Designing a minibinder against bacterial ribosomal protein bL17

Let's begin with a leucine. It sits on a helix of our target, the large ribosomal subunit protein bL17, offering an oily side chain in a neighbourhood rich in lysine and arginine. Facing it is an 85-residue minibinder built on three helices. Every structure here is a model, and each effect on binding comes from calculation, with no experiment behind it.

The target sequence: MRHLKAGRKLNRTASHRKAMFGNMAASLFKHERITTTLPKAKELRGVAERLITHGKKGNLNGVRSIAKVIKDKKLIHKITADIAPGYADRNGGYTRILKLGPRKGDKAEMAIIELVGRSTSVSEEPAEQ

The starting binder: DEEDDDEMSEEEFDREFRAPNRQAERLIRQLERKGVPSPREVFWEIFFDILLGDDDDDDGKYTERELLRVMAKVAARLAALLAAQ

Predicted structure:
């Protein structure tokens, strides 16, 4: 049995977390490469690749699914009309995570997450040659 | 319907979305039958033209209510296109 508070603060917290990852996903699709902590990059990978899969559907349901996460109309368009079609021949693996190691201070494990195949990252290889 | 984050409002929106979604596919098929090249691409071009040009709504933010409103406008524009052949 639920009392009135069983509607849970977790639902509101989950909504705030969803908004945070939505903003991070928007940043990823806008810039195609971002730096964050490794745990966040791993979570964001799932979010971002799911959105690309929705964009590959090419129907209104796909757009609706993207819009639940990313509210910027221009990014919804970019995902649907530009990014997702570029992965038509691929079943997953749309993002790449590059570990950067612990940062100074709190030693948080840092990483780059980027869209595969959009542009060759010149900083992708530690030993450029 | 009680909480903003509750999935029950999702169920209500799904009900309202059903007819516009079917209409979208029906309009795409009508474009195809009339010989319009790339009918799905034509649909999406019109959809995003309306969505992005529907100024704005302040900062260009999407809402589910806007999706339904945009679909009504898409249907009207496509009906006019189909009538003109």
């Amino acid at each position: 049995m639920r009392h009135l508070k069983a509607g849970r603060k977790l639902n509101r917290t989950a909504s705030h977390r969803k908004a945070m990852f939505g903003n991070m996903a928007a940043s990823l699709f806008k810039h195609e490469r971002i730096t964050t902590t490794l745990p966040k990059a791993k979570e964001l990978r799932g979010v971002a690749e799911r959105l690309i899969t929705h964009g590959k559907k090419g129907n209104l349901n796909g757009v609706r699914s993207i819009a639940k996460v990313i509210k910027d109309k221009k990014l919804i368009h970019k995902i649907t009309a530009d990014i997702a079609p570029g992965y038509a021949d691929r079943n997953g693996g749309y993002t790449r995570i590059l570990k950067l190691g612990p940062r100074k201070g709190d030693k948080a494990e840092m990483a780059i997450i980027e869209l595969v195949g959009r542009s060759t990252s010149v900083s992708e290889e530690p030993a450029e040659q | 319907d009680e909480e903003d984050d509750d999935e029950m409002s999702e169920e209500e929106f799904d009900r309202e979305f059903r007819a516009p979604n079917r209409q979208a596919e029906r309009l795409i098929r009508q474009l195809e039958r009339k010989g319009v090249p790339s009918p799905r691409e034509v649909f999406w071009e019109i959809f995003f033209d309306i969505l992005l040009g529907d100024d704005d709504d302040d900062d260009g933010k999407y809402t589910e209510r806007e999706l339904l409103r945009v679909m009504a406008k898409v249907a009207a524009r496509l009906a006019a296109l189909l009538a003109a052949q």

That leucine is the target's L60. At the outset, the binder's second helix covers target L60 and V63 and reaches across to K73, I76 and H77, while its first helix brings acidic side chains to target R64 and K68. Each mutant is compared with the current lead, initially this starting design. Swaps always refer to binder residues.

1. We start with R40→M/F47→M, and the predicted effect is strongly negative. In the lead, R40 hydrogen-bonds to the backbone of target G58, and F47 rests on target L60 and V63. The mutant cannot be placed on the target with confidence, so we have no new contacts to inspect. Methionine offers neither arginine's hydrogen-bond donors nor phenylalanine's flat face, and either loss could matter.

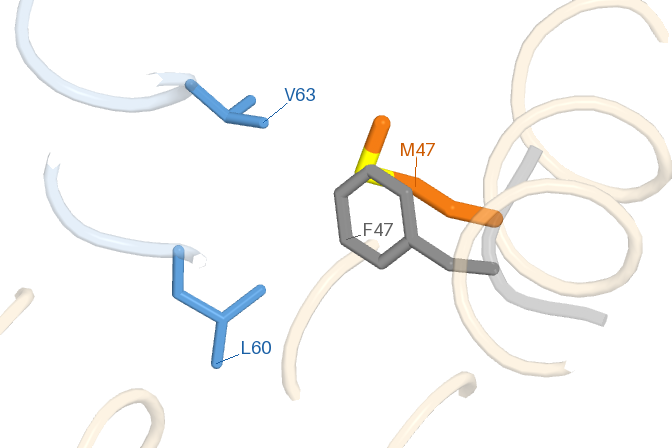
The F47→M swap near target L60 and V63, with the old side chain gray, the new one orange and target residues blue. Throughout, dashed lines are the polar contacts of just the one model drawn; some don't hold up in repeat predictions, and the text doesn't count them.

2. R40→Y on its own is predicted to weaken binding. The hydrogen bond to target G58 disappears, and the tyrosine finds no lasting partner. On the first helix, binder F17 also lets go of target N61 and R64. A long, flexible arginine can probably reach that backbone in a way a stiff ring cannot.

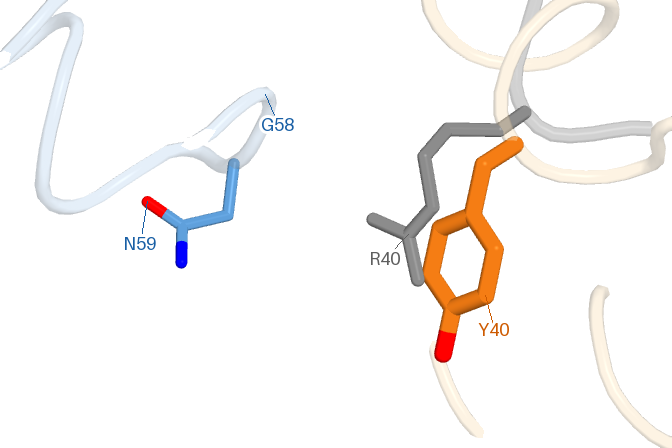
R40→Y, shown with target G58 and N59.

3. F47→Y/L67→A is expected to reduce affinity sharply. F47 normally covers target L60 and V63, and L67, on the third helix, leans against target R64; with both changed, the model settles on no reliable arrangement. A hydroxyl may be unwelcome on that nonpolar patch, or alanine may leave a hollow. We can't separate the two.

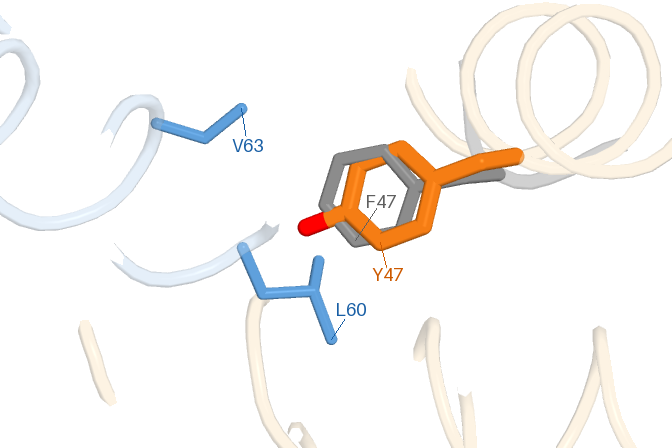
F47→Y beside target L60 and V63.

4. N21→L/W44→M is predicted to improve binding, and this mutant becomes the current lead. W44 had spread over target G58, N59, L60 and V63, with a hydrogen bond to the G58 backbone; methionine keeps only the packing against G58 and N59. Position 21 goes from grazing target L60 and N61 to grazing just L60. Meanwhile, binder F48 gains target V63, and F17 loses target L60 and N61. The contacts alone hardly explain the gain. Perhaps the slimmer methionine lets the helix settle, or leucine better suits the oily surroundings, but credit belongs to the pair.

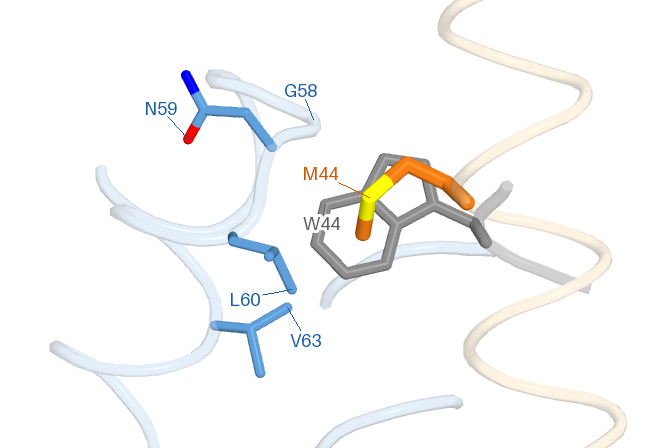
W44→M with target G58, N59, L60 and V63.

5. For L52→H/G60→W, the predicted effect is heavily negative. Histidine retains the leucine's contacts with target K73, K74 and H77, and even adds a hydrogen bond to H77. In the binder's loop, however, G60 had made a backbone hydrogen bond with target K73, whereas tryptophan simply lies against that lysine. Binder E66 loses its salt bridge to K73, and M44 leaves target G58. The loop may need glycine's flexibility, though the histidine could also be responsible.

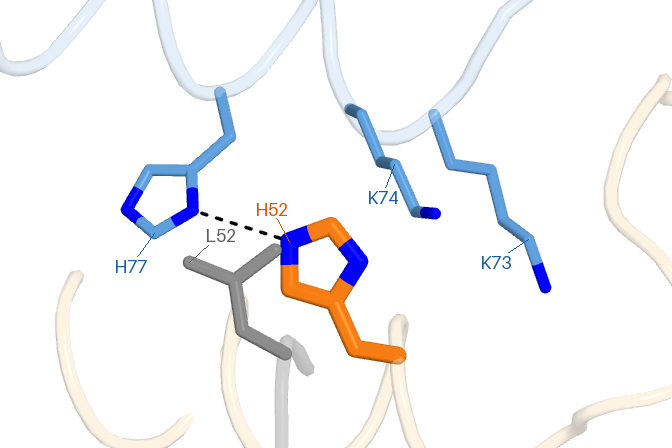
L52→H alongside target K73, K74 and H77.

6. L67→F is predicted to impair binding. The leucine packs against target R64, while the phenylalanine gives that up and only brushes target L60. Binder M44 shifts from target G58 to L60. An arginine's long carbon stem makes a useful packing surface, and leucine seems better shaped to meet it here than a ring.

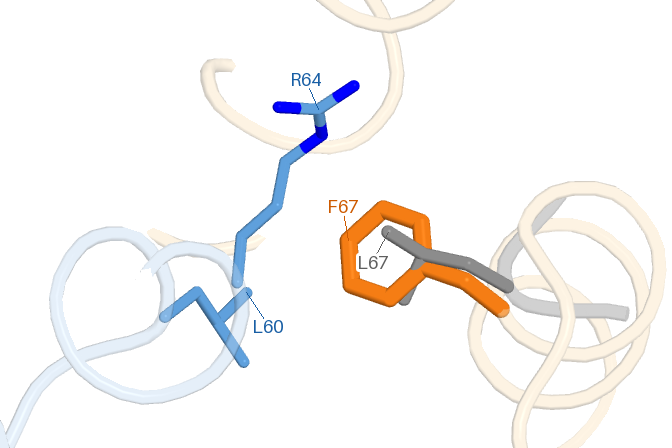
L67→F with target L60 and R64.

7. Now the reverse exchange, F13→L, which is expected to reduce affinity. On the first helix, phenylalanine lies against target R64, and leucine scarcely reaches it. Binder M44 and L67 pick up target L60 and V63, respectively, but the binder's loop loses its backbone hydrogen bonds with target K71 and K73, along with its packing on A67. An aromatic face suits arginine, and removing it may let the whole binder shift.

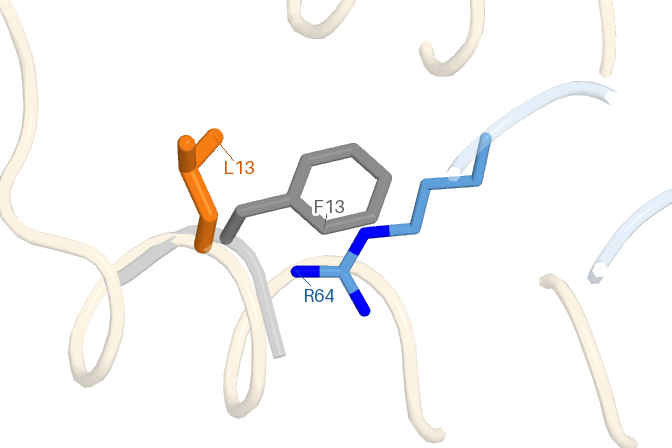
F13→L near target R64, with the old binder overlaid on the new pose.

8. With Y62→Q, predicted binding is essentially unchanged, so we keep the lead. This loop tyrosine touches target A67 and I76 and makes a backbone hydrogen bond with K71; glutamine holds none of these. Binder M44, G60 and L67 also lose contacts. On the first helix, though, E10 pairs with target K18, and F13 and D14 engage target K68. Those gains may offset the losses.

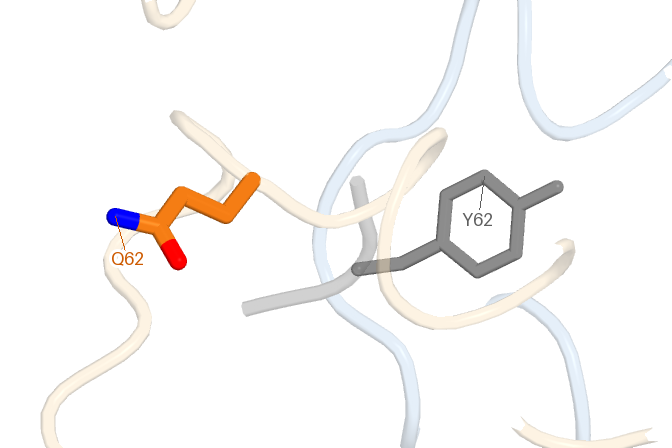
Y62→Q with the old binder overlaid on the new pose and no target residue close enough to draw.

9. M44→F is predicted to weaken binding considerably. Locally little changes, since both side chains meet target G58 and N59. The losses lie elsewhere: binder F43 comes off target L60, F48 off V63, and L67 off R64. My reading is that a rigid ring here props the binder away from the target, where methionine can bend to fit.

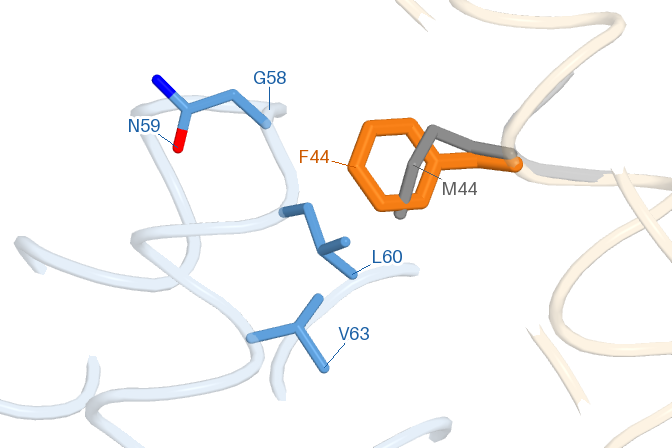
M44→F among target G58, N59, L60 and V63.

10. The predicted effect of L52→F is also strongly negative. Leucine nestles against target K73, K74 and H77, and phenylalanine keeps K73 and H77 but misses K74. Binder F48 loses target I76 and F43 loses target L60, although E10 gains a salt bridge to target K68. This end of the second helix seems to accommodate rings poorly, which would also fit the histidine mutant.

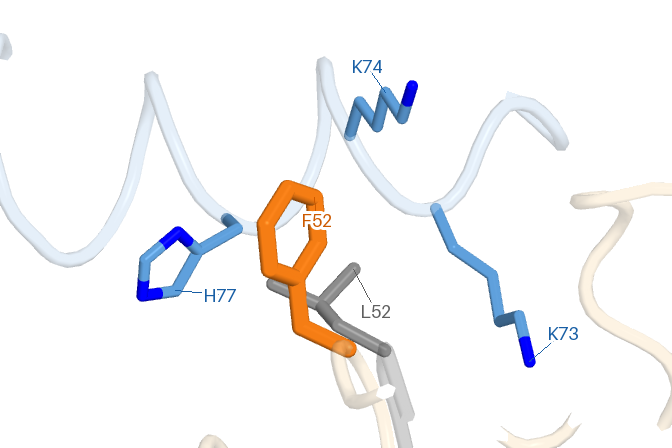
L52→F against target K73, K74 and H77.

11. Next door, L51→W is predicted to impair binding. Tryptophan preserves the leucine's packing and backbone hydrogen bond with target K73, and extends to target V63 and I76. Binder E10 again pairs with target K68. These contacts don't account for the outcome; crowding is one possibility. Notice that touching more of the target need not make a better design.

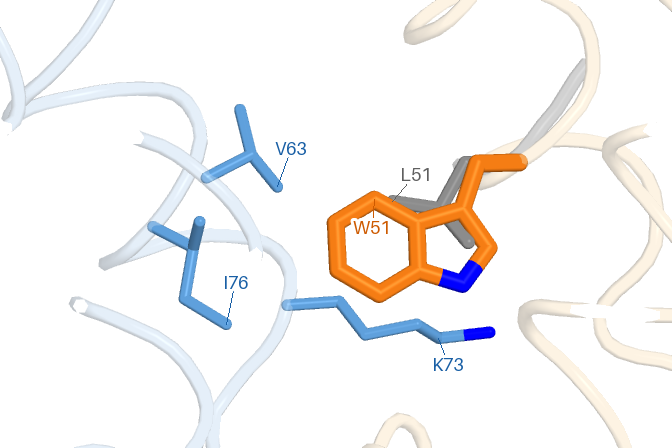
L51→W with target V63, K73 and I76.

12. T63→L is expected to enhance affinity, and it takes over as the current lead. Threonine, on the third helix, has no stable contact with the target, whereas leucine reaches target A67 and K71. Binder E10 gains a salt bridge to target K18 and packs against K68, which also pairs with binder D14. In exchange, binder Y62 leaves target A67, M44 leaves G58, and G60 loses its hydrogen bond to K73. The longer, nonpolar side chain plausibly covers the alanine and the lysine's stem in a way threonine cannot.

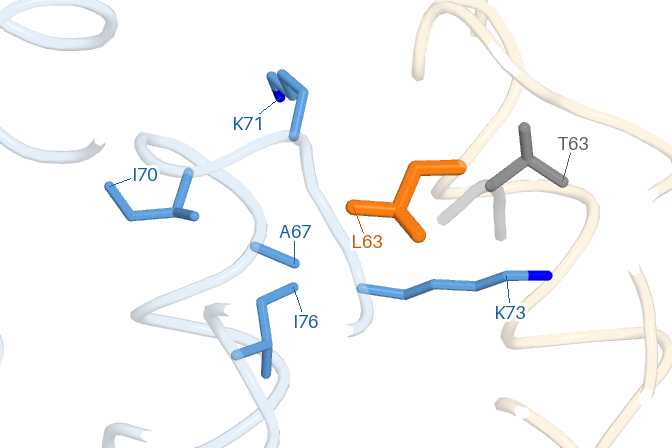
T63→L facing target A67, I70, K71, K73 and I76.

13. F43→L makes no appreciable difference to predicted binding, and we leave it behind. Both side chains rest on target L60, and binder M44 regains target G58. Apparently either nonpolar shape will serve here.

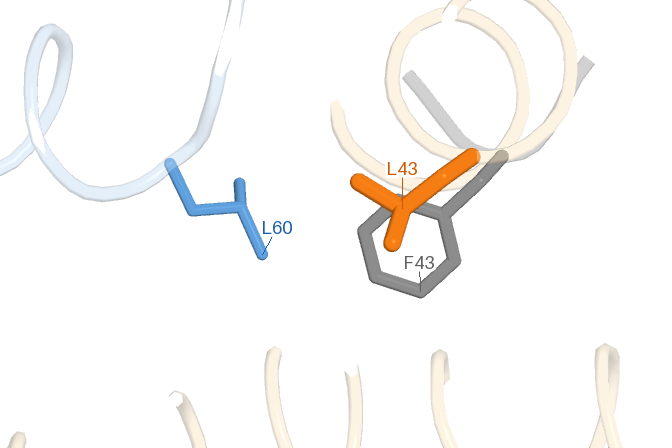
F43→L next to target L60.

14. F17→Y/L21→I is predicted to weaken binding. In the current lead, F17 contacts target L60 and R64, and L21 now sits against target L60 and N61. Tyrosine keeps no persistent contact, and isoleucine only skims L60. The added hydroxyl may resist burial, or isoleucine's branching near the backbone may spoil the fit; this mutant doesn't tell us which.

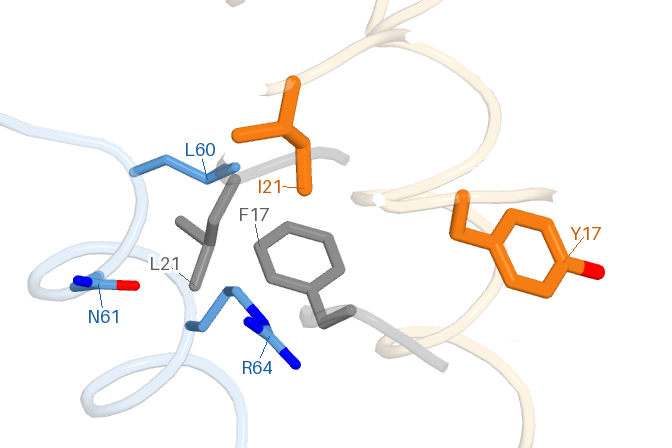
F17→Y and L21→I around target L60, N61 and R64.

15. For R18→D/V74→T, the predicted effect is positive, and both swaps enter the current lead. R18 has no regular partner on the target, but aspartate forms a salt bridge with target R64. Position 74, on the third helix, makes no steady target contact either way, and binder L63 adds target I76. Turning a positive charge negative beside an arginine is the likelier explanation, although neither swap is tested alone.

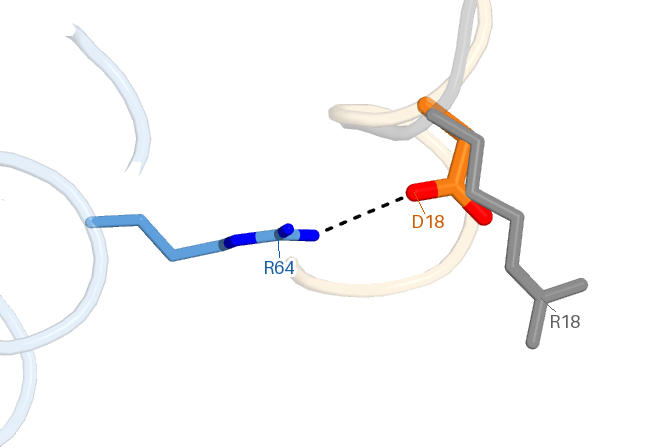
R18→D opposite target R64.

16. A80→V has a neutral predicted effect and is not kept. Neither alanine nor valine at this third-helix position engages the target consistently, so a little extra bulk probably has nothing to act on.

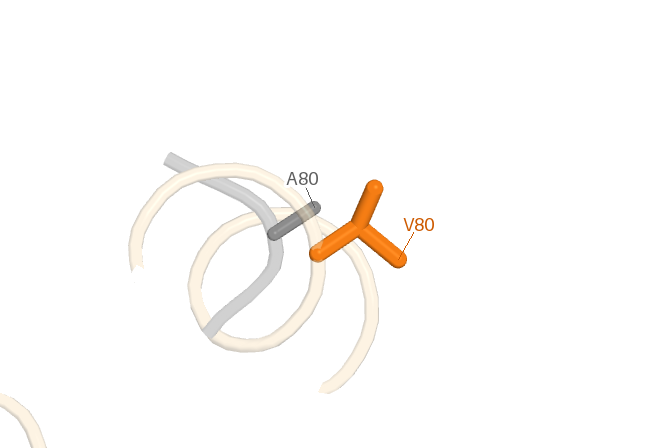
A80→V, with no target residue near enough to be drawn.

The best design overall is mutant 15, carrying R18→D/N21→L/W44→M/T63→L/V74→T. It is predicted to bind far more strongly than the starting design, and its interface is modelled with confidence.

The final binder: DEEDDDEMSEEEFDREFDAPLRQAERLIRQLERKGVPSPREVFMEIFFDILLGDDDDDDGKYLERELLRVMAKTAARLAALLAAQ

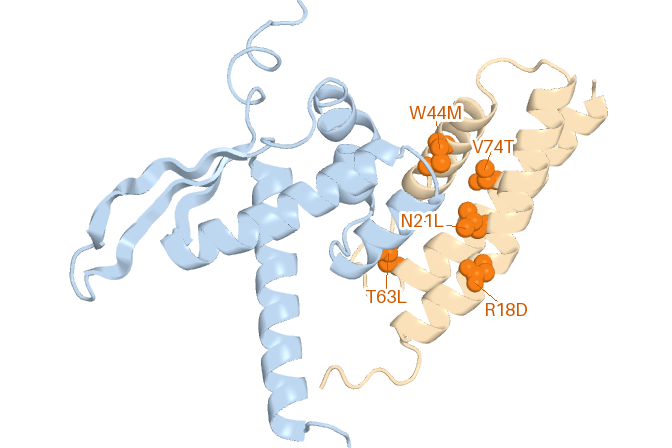
The whole final complex, with the target pale blue, the binder pale orange and side chains that differ from the start as orange spheres.

So what does this target want? The predictions favor nonpolar cover for its L60 and V63, supplied by binder F17, L21, F43, M44, F47, F48 and M71. Position 43 accepts leucine too, while 44 prefers flexible methionine to phenylalanine. Toward target K73, I76 and H77, the models favor keeping F48 and the leucines at binder 51 and 52, with another leucine at 63 to reach target A67, K71 and I76.

Around this core, the favored design answers positive charges with acids: binder E10 for target K18, D14 for R64 and K68, D18 for R64, E64 for K71, and E66 for K73. Target R64 also seems to want the aromatic face of binder F13.

The predictions argue against aromatic replacements at binder 40, 44, 51, 52 and 67. They also caution against adding hydroxyls to F17 or F47 and against replacing G60, though that evidence comes only from paired swaps. Above all, they favor side chains that fit without displacing their neighbours from the target.